# Shaping a minibinder against an ESAT-6-like protein

The starting design is an 89-residue minibinder that lays two helices along the helices of its target, an ESAT-6-like protein from Mycobacteriaceae.

Target: MGKTRIDVAGVQGVAGEFDSIAGELQKAIEQLRGLSFGGASAGRWHTAKGDAVMSGLREVVTHLEDWYRTNAVIAEQLRATAQRYAETEAKSTEQVTRVYG

Starting design: DDDDDDDEKEEKKEEKKFERIEEFEAFLEKFDAGQKITREAKKALKEGDLDDVAKLAKISKLLLKAILEILADLIKVFFDDDDDDDDKS

Folding the sequences together gives this model.
Amino acid sequence: MGKTRIDVAGVQGVAGEFDSIAGELQKAIEQLRGLSFGGASAGRWHTAKGDAVMSGLREVVTHLEDWYRTNAVIAEQLRATAQRYAETEAKSTEQVTRVYG
Amino acid sequence: DDDDDDDEKEEKKEEKKFERIEEFEAFLEKFDAGQKITREAKKALKEGDLDDVAKLAKISKLLLKAILEILADLIKVFFDDDDDDDDKS
């Protein structure tokens, strides 16, 4: 069993990677919503093809929102994990110092 | 009541429409793959496999980048801001 040394900064870095993913998803969601609500960006949306594309874009936004939530939850959980490990390490150090100090 | 020519004409119209929708549906299936990888990262996190979480985050970032590039291309096709002026300019 290899030593699983949890580097608090490393875990926070991975949480930052999930935050970055969530940020890119949020930007894509905002861009798509702007196209859907910005009105007629092109006159060709007056057709049945245009309606199908707009319906498909709504589905993409729903998928992006779900993906965003999952990444945000993971980032939050990673940060909570890093904080618990940092607190445990600090507590152990304080205990050693009190015993010898 | 059994007018095959009318059905074929409607089917051909729907085929052109479905051709672009099928590309969009295939794109949504790639989103499913990205979500599955992210869910695997969530499982790895629950198991404490932080190395796996980091690997899955990197894979997820690469997949997301590719998916968003495809999405941007699809948006260009459907919203077409590119007027093709090369033969005139």
């Amino acid at each position: 069993m290899g030593k699983t040394r949890i580097d608090v900064a490393g875990v926070q870095g991975v949480a930052g990677e999930f935050d970055s993913i969530a940020g890119e998803l949020q930007k894509a969601i905002e861009q798509l919503r702007g196209l859907s609500f910005g009105g007629a960006s092109a006159g060709r949306w007056h057709t049945a093809k245009g309606d199908a594309v707009m319906s498909g874009l709504r589905e993409v936004v729903t998928h992006l929102e779900d993906w965003y939530r999952t990444n945000a939850v993971i980032a939050e959980q990673l940060r909570a994990t890093a904080q618990r490990y940092a607190e445990t390490e600090a507590k152990s150090t304080e205990q050693v110092t009190r015993v010898y100090g | 009541d059994d007018d095959d020519d009318d059905d074929e004409k409607e089917e051909k119209k729907e085929e052109k429409k479905f051709e672009r929708i099928e590309e969009f549906e295939a794109f949504l299936e790639k989103f499913d793959a990205g979500q599955k990888i992210t869910r695997e990262a969530k499982k790895a996190l629950k198991e404490g496999d932080l190395d796996d979480v980091a690997k899955l985050a990197k894979i997820s970032k690469l997949l997301l980048k590719a998916i968003l590039e495809i999405l941007a291309d699809l948006i260009k096709v459907f919203f077409d801001d590119d007027d093709d002026d090369d033969d005139k300019s």

The binder's first helix sets F24, F27 and F31 against target V60 and runs past target W67 to I74. Its second helix returns along target F18, I21, L32 and L35, making a largely hydrophobic interface. All structures and binding outcomes here come from computational prediction, not experiment.

Each design alters the reference, the best binder so far, and its changes carry forward only if it becomes the new reference. Residues are the binder's unless marked as the target's.

## 1. What does A41Q/L68F do?

It is predicted to diminish binding. In the reference, A41 rests on target F18 and L68 grazes target E24 and A28. Either larger side chain might crowd the interface, but no reliable pose emerges to show this.

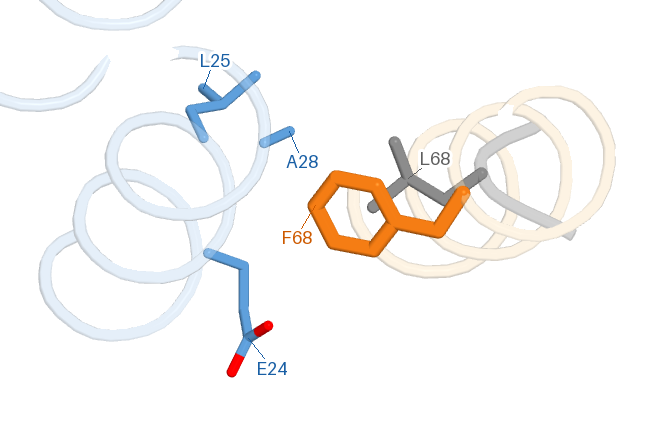
L68F beside target E24, L25 and A28, with the old side chain gray, the new one orange and target residues blue. These views use one predicted model apiece and draw its polar contacts as dashes; the discussion ignores those that don't recur across predictions.

## 2. How does A41D/L50F fare?

Predicted binding diminishes sharply. A41 and L50 originally meet target F18 and I6, respectively, and the new complex is too uncertain to interpret. Burying a charge against an aromatic ring is one plausible cost.

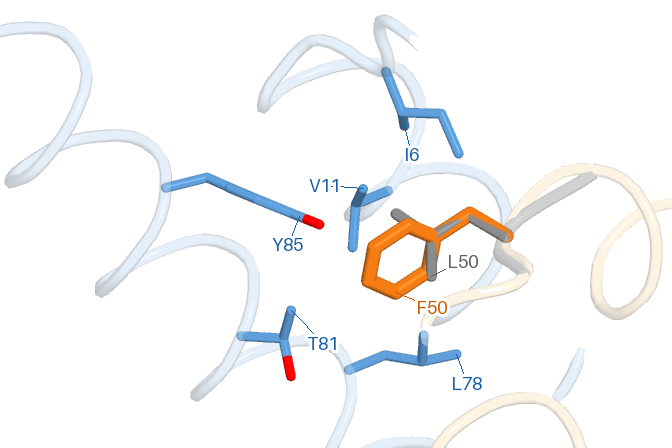
L50F near target I6, L78 and Y85.

## 3. What follows from R20I/K42L/V77N?

This design is predicted to boost binding and becomes the reference. R20 held a positive charge near target K49, whereas I20 packs against target K49, A52 and V53. L42 keeps the contact with target I74, and position 77 stays off the interface. Relief of charge repulsion probably helps, though no change is isolated.

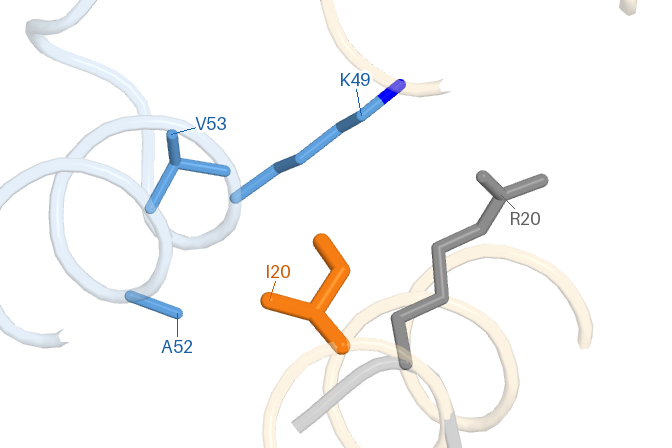
R20I with target K49, A52 and V53.

## 4. What is the effect of L42M/L71V/I75W/D81E?

Binding is predicted to diminish greatly. The shorter V71 loses target V60, while W75 keeps target L35 but loses L32 and L57. M42 still meets target I74, and E81 has no steady partner. Poorer packing along the second helix may be responsible.

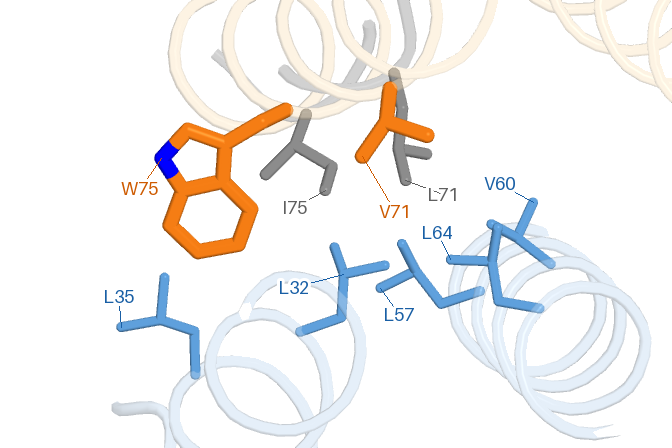
I75W and L71V among target L32, L35, L57 and V60.

## 5. How does L45I/D51L/A57Y/I75L compare?

The combination is predicted to diminish binding severely. In the reference, L45 meets target I74 and L78, A57 faces target F18, I75 lies against target L32, L35 and L57, and D51 is free. Tyrosine may be too large at 57, but without a dependable pose the cause stays open.

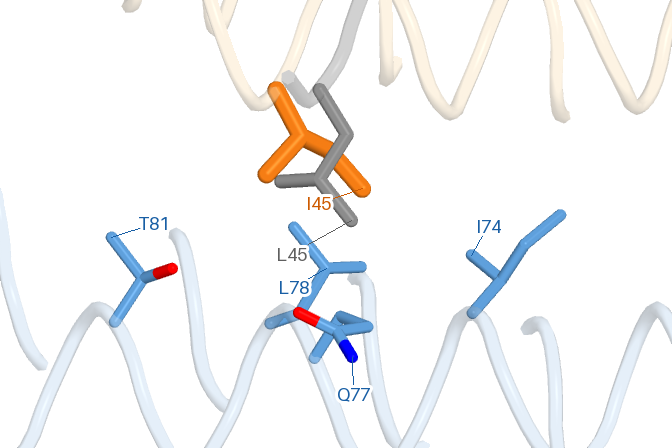
L45I beside target I74, Q77 and L78.

## 6. What happens with L50F/L68M/F79D/D82N?

Predicted binding is about the same, so the reference stays. F50 turns glancing contact into packing against target I6, L78, T81 and Y85, and M68 settles on target A28. However, D79 gives up packing on target L35 and W45, and N82 loses a salt bridge to target K49. Gains and losses may cancel.

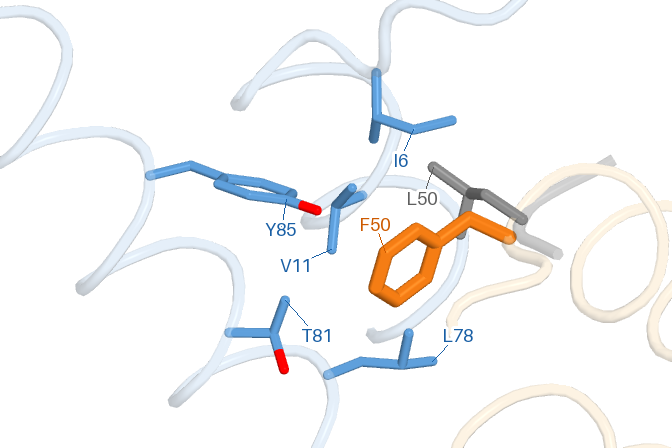
L50F among target I6, L78, T81 and Y85.

## 7. What does K17Y/G34A do?

The pair is predicted to boost binding and is carried forward. K17 only brushed the target, but Y17 lies against target K49 and V53. A34 puts a methyl group against target W67, and E14 gains a salt bridge to target K49. Both changes plausibly improve packing, and alanine also favors a helix more than glycine does.

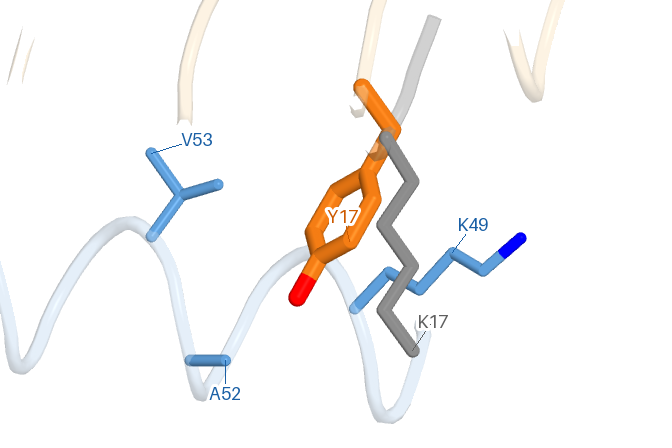
K17Y near target K49, A52 and V53, with the old binder overlaid on the new pose.

## 8. How does L64F/F79Q fare?

Modelled binding diminishes. F64 keeps leucine's partners, target I21, E24, L25 and W67, while Q79 loosens its hold on target L35. Because design 6 tolerates a polar residue at 79, an awkward fit of the ring at 64 seems likelier, although the contacts do not show it.

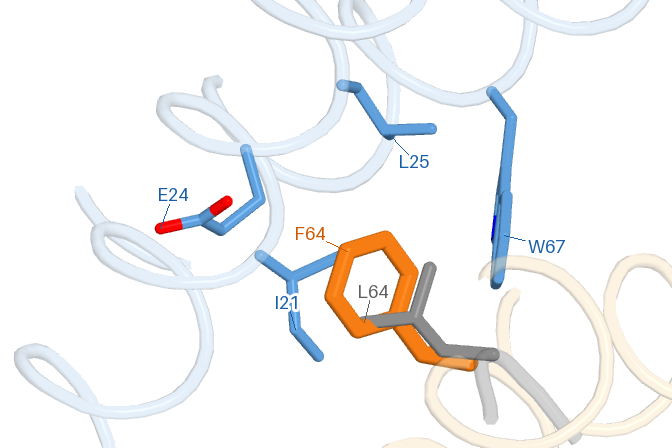
L64F among target I21, E24, L25 and W67.

## 9. What comes of D49M/L50W/I75F?

Binding is predicted to hold steady. W50 keeps target I6 and trades target Y85 for V11, L78 and T81. F75 retains target Q31, L32 and L35, and position 49 remains unengaged. Positions 50 and 75 apparently accept these rings without clear benefit.

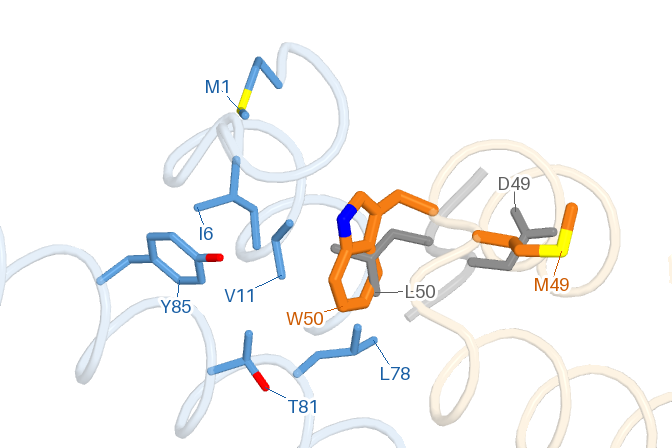
L50W and D49M with target I6, V11, L78 and T81.

## 10. What is the effect of I75M/F78E/F79K?

Little changes in predicted binding. M75 preserves isoleucine's contacts, but K79 leaves target L35. E78 only skims the surface, giving up packing on target S41, W45, V53 and M54 and a backbone hydrogen bond to target W45. These phenylalanines seem less important than their contacts suggest.

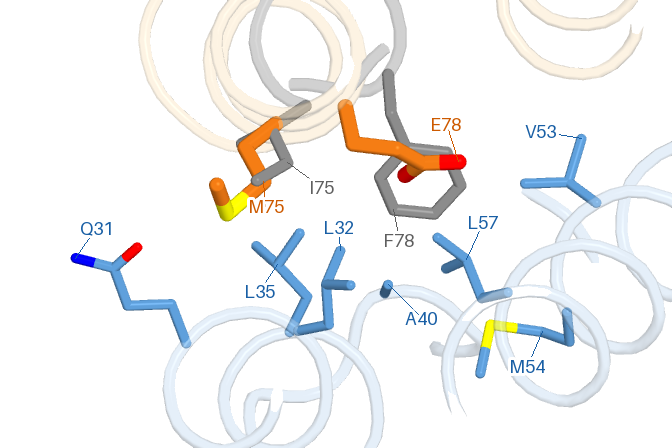
F78E and I75M near target L32, L35, V53 and M54.

## 11. How does F31L/D51N compare?

Its predicted binding roughly matches the reference's. L31 keeps target W67 and exchanges target H63 for L64. N51 hydrogen-bonds to the backbone of target T4, which D51 already touched. Leucine appears to supply enough hydrophobic surface at 31.

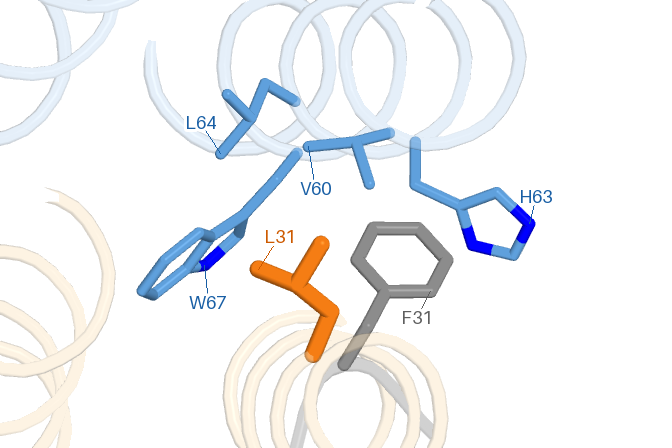
F31L beside target H63, L64 and W67.

## 12. What happens with E14D/A41V/D49S/L64H?

These changes are predicted to diminish binding markedly. D14 keeps the salt bridge to target K49, S49 stays free, and V41 reaches target I74 as well as F18. H64 gains a hydrogen bond to target E24 but loses target L25. A polar ring may suit this mostly nonpolar site poorly, and extra bulk at 41 could contribute.

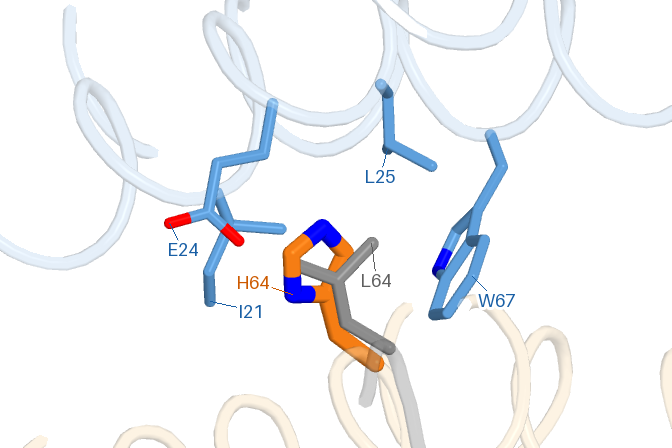
L64H among target I21, E24, L25 and W67.

## 13. What does F27W/I67W do?

Computed binding diminishes steeply. W27 keeps target V60 and L64 but loses H63, and binder position 67 still meets target W67. Elsewhere, L71 loses target L32. The bulky rings may disturb how the helices sit together.

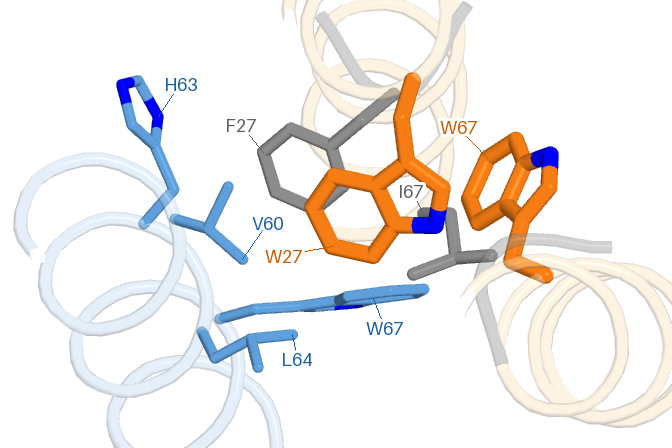
F27W and I67W with target V60, H63, L64 and W67.

## 14. What follows from F27Y/F31L/L50F/F79R?

Binding is expected to be essentially unchanged. Y27 loses target H63 and L64, which L31 and L28 now cover between them. F50 trades target Y85 for L78 and T81, and R79 still meets target L35. Neighboring side chains appear able to share the packing.

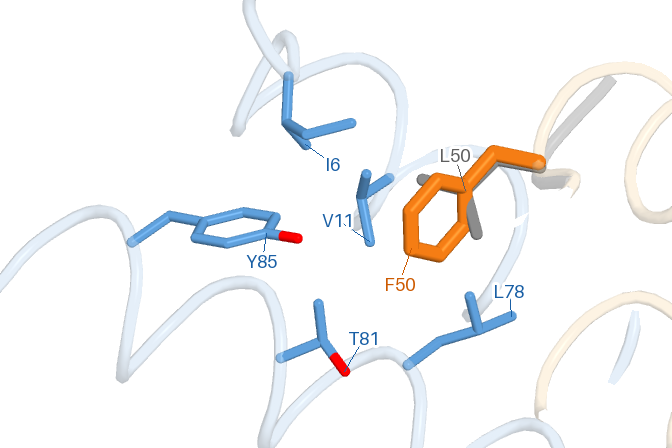
L50F near target I6, L78, T81 and Y85.

## 15. How does Y17K/A54G/L71A/D81G fare?

It is predicted to diminish binding substantially. K17 meets target A48 instead of K49 and V53, and E14's salt bridge disappears. A71 cannot reach target L32 or L64, G81 leaves target W45, and position 54 still grazes target V14. The losses at 17 and 71 are plausible causes, consistent with designs 7 and 4.

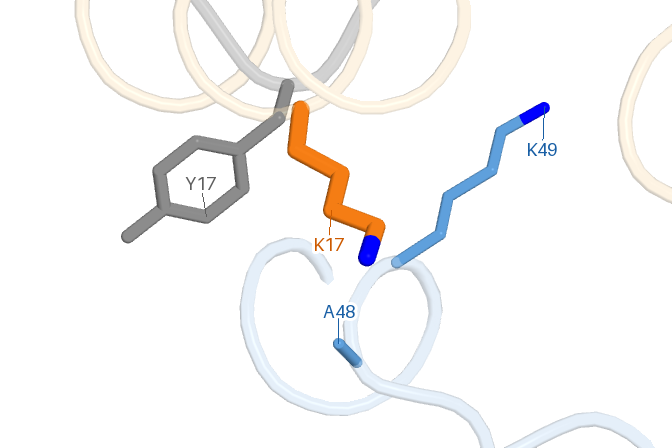
Y17K near target A48 and K49, with the old binder overlaid on the new pose.

## 16. What comes of Y17N/F78D?

Predicted binding is greatly diminished. Both rings lay against target V53 and its neighbors, but neither replacement holds a contact, and E14 again loses its salt bridge. Since design 10 tolerates an acid at 78, losing Y17 is the likelier cause.

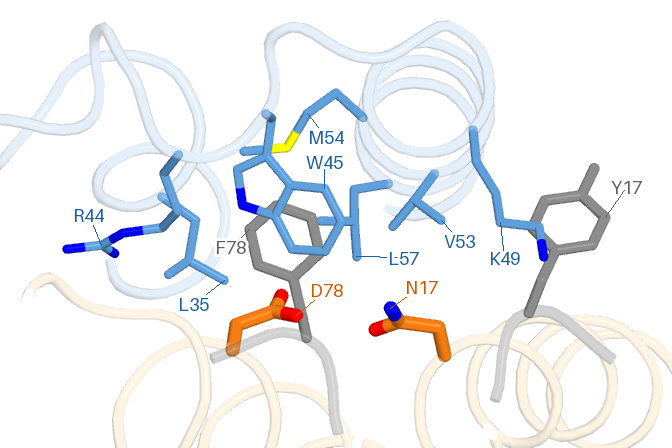
F78D and Y17N with target W45, K49, V53 and M54.

## 17. What is the effect of I20D/V53A/I67E?

Binding is predicted to diminish sharply, and the pose shifts. D20 swaps packing on target W45 and V53 for a salt bridge to target K49. A53 loses target F18 and L78, and E67 leaves target W67. The new charge pair apparently cannot repay so much lost hydrophobic contact.

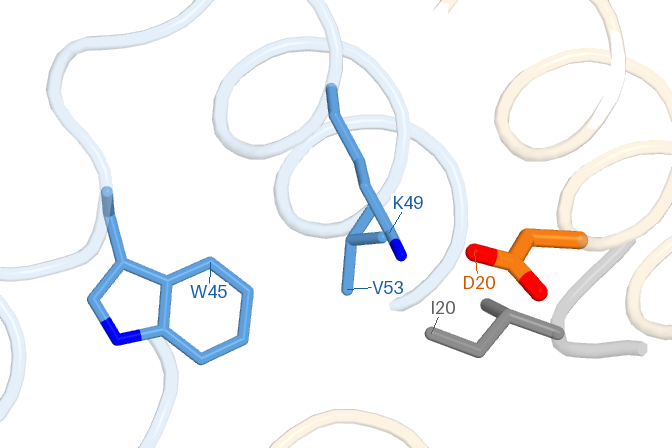
I20D beside target W45, K49 and V53.

## 18. How does T38S/G48D/D81V/D85F compare?

It is predicted to boost binding and becomes the reference. S38 sheds threonine's packing but keeps the hydrogen bond to target W67. D48, in a previously unengaged loop position, hydrogen-bonds to target Y85. V81 eases away from target W45, and position 85 remains free. The new hydrogen bond may explain the gain, but it is not tested alone.

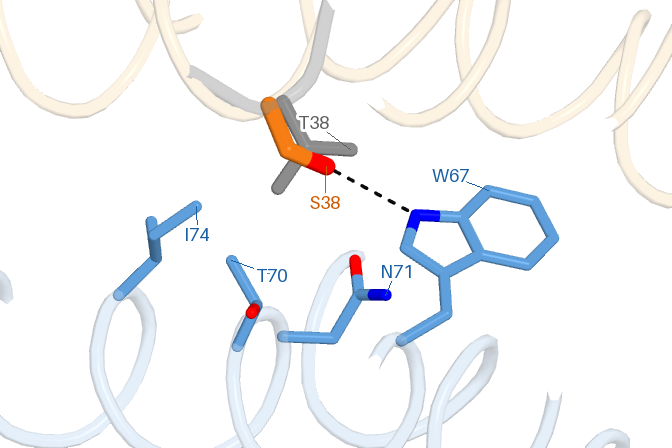
T38S near target W67, T70 and I74.

## What the target wants

Design 18 is the best overall, with predicted binding far above the start. It carries K17Y/R20I/G34A/T38S/K42L/G48D/V77N/D81V/D85F.

Final design: DDDDDDDEKEEKKEEKYFEIIEEFEAFLEKFDAAQKISREALKALKEDDLDDVAKLAKISKLLLKAILEILADLIKNFFDVDDDFDDKS

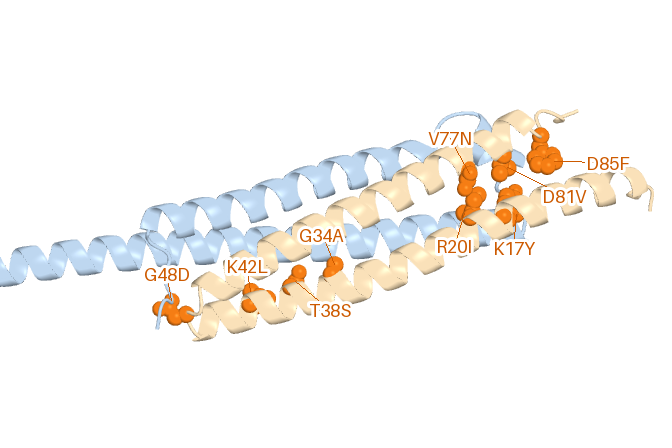
The final complex, with the target pale blue, the binder pale orange and side chains that differ from the start as orange spheres.

The predictions favor a continuous, closely fitted hydrophobic face, although grouped changes make each position's role an inference. F24 and F27 cover target V60, while F31, A34 and I67 gather around target W67. Aliphatic L42, L45, V53, L64 and L71 extend the packing along both helices.

Near target K49 and V53, the favored arrangement is tyrosine at 17, a nonpolar residue at 20 and an acid at 14. Other polar groups fit where they have partners: S38 with target W67, D48 with target Y85 and D82 with target R44. Positions 31, 50 and 75 accept alternative hydrophobic side chains, and 78 and 79 can tolerate charge.

The predictions argue against removing Y17, shortening L71, enlarging A41, putting a ring at 64, pairing tryptophans at 27 and 67, or trading the packing at 20 and 67 for acids.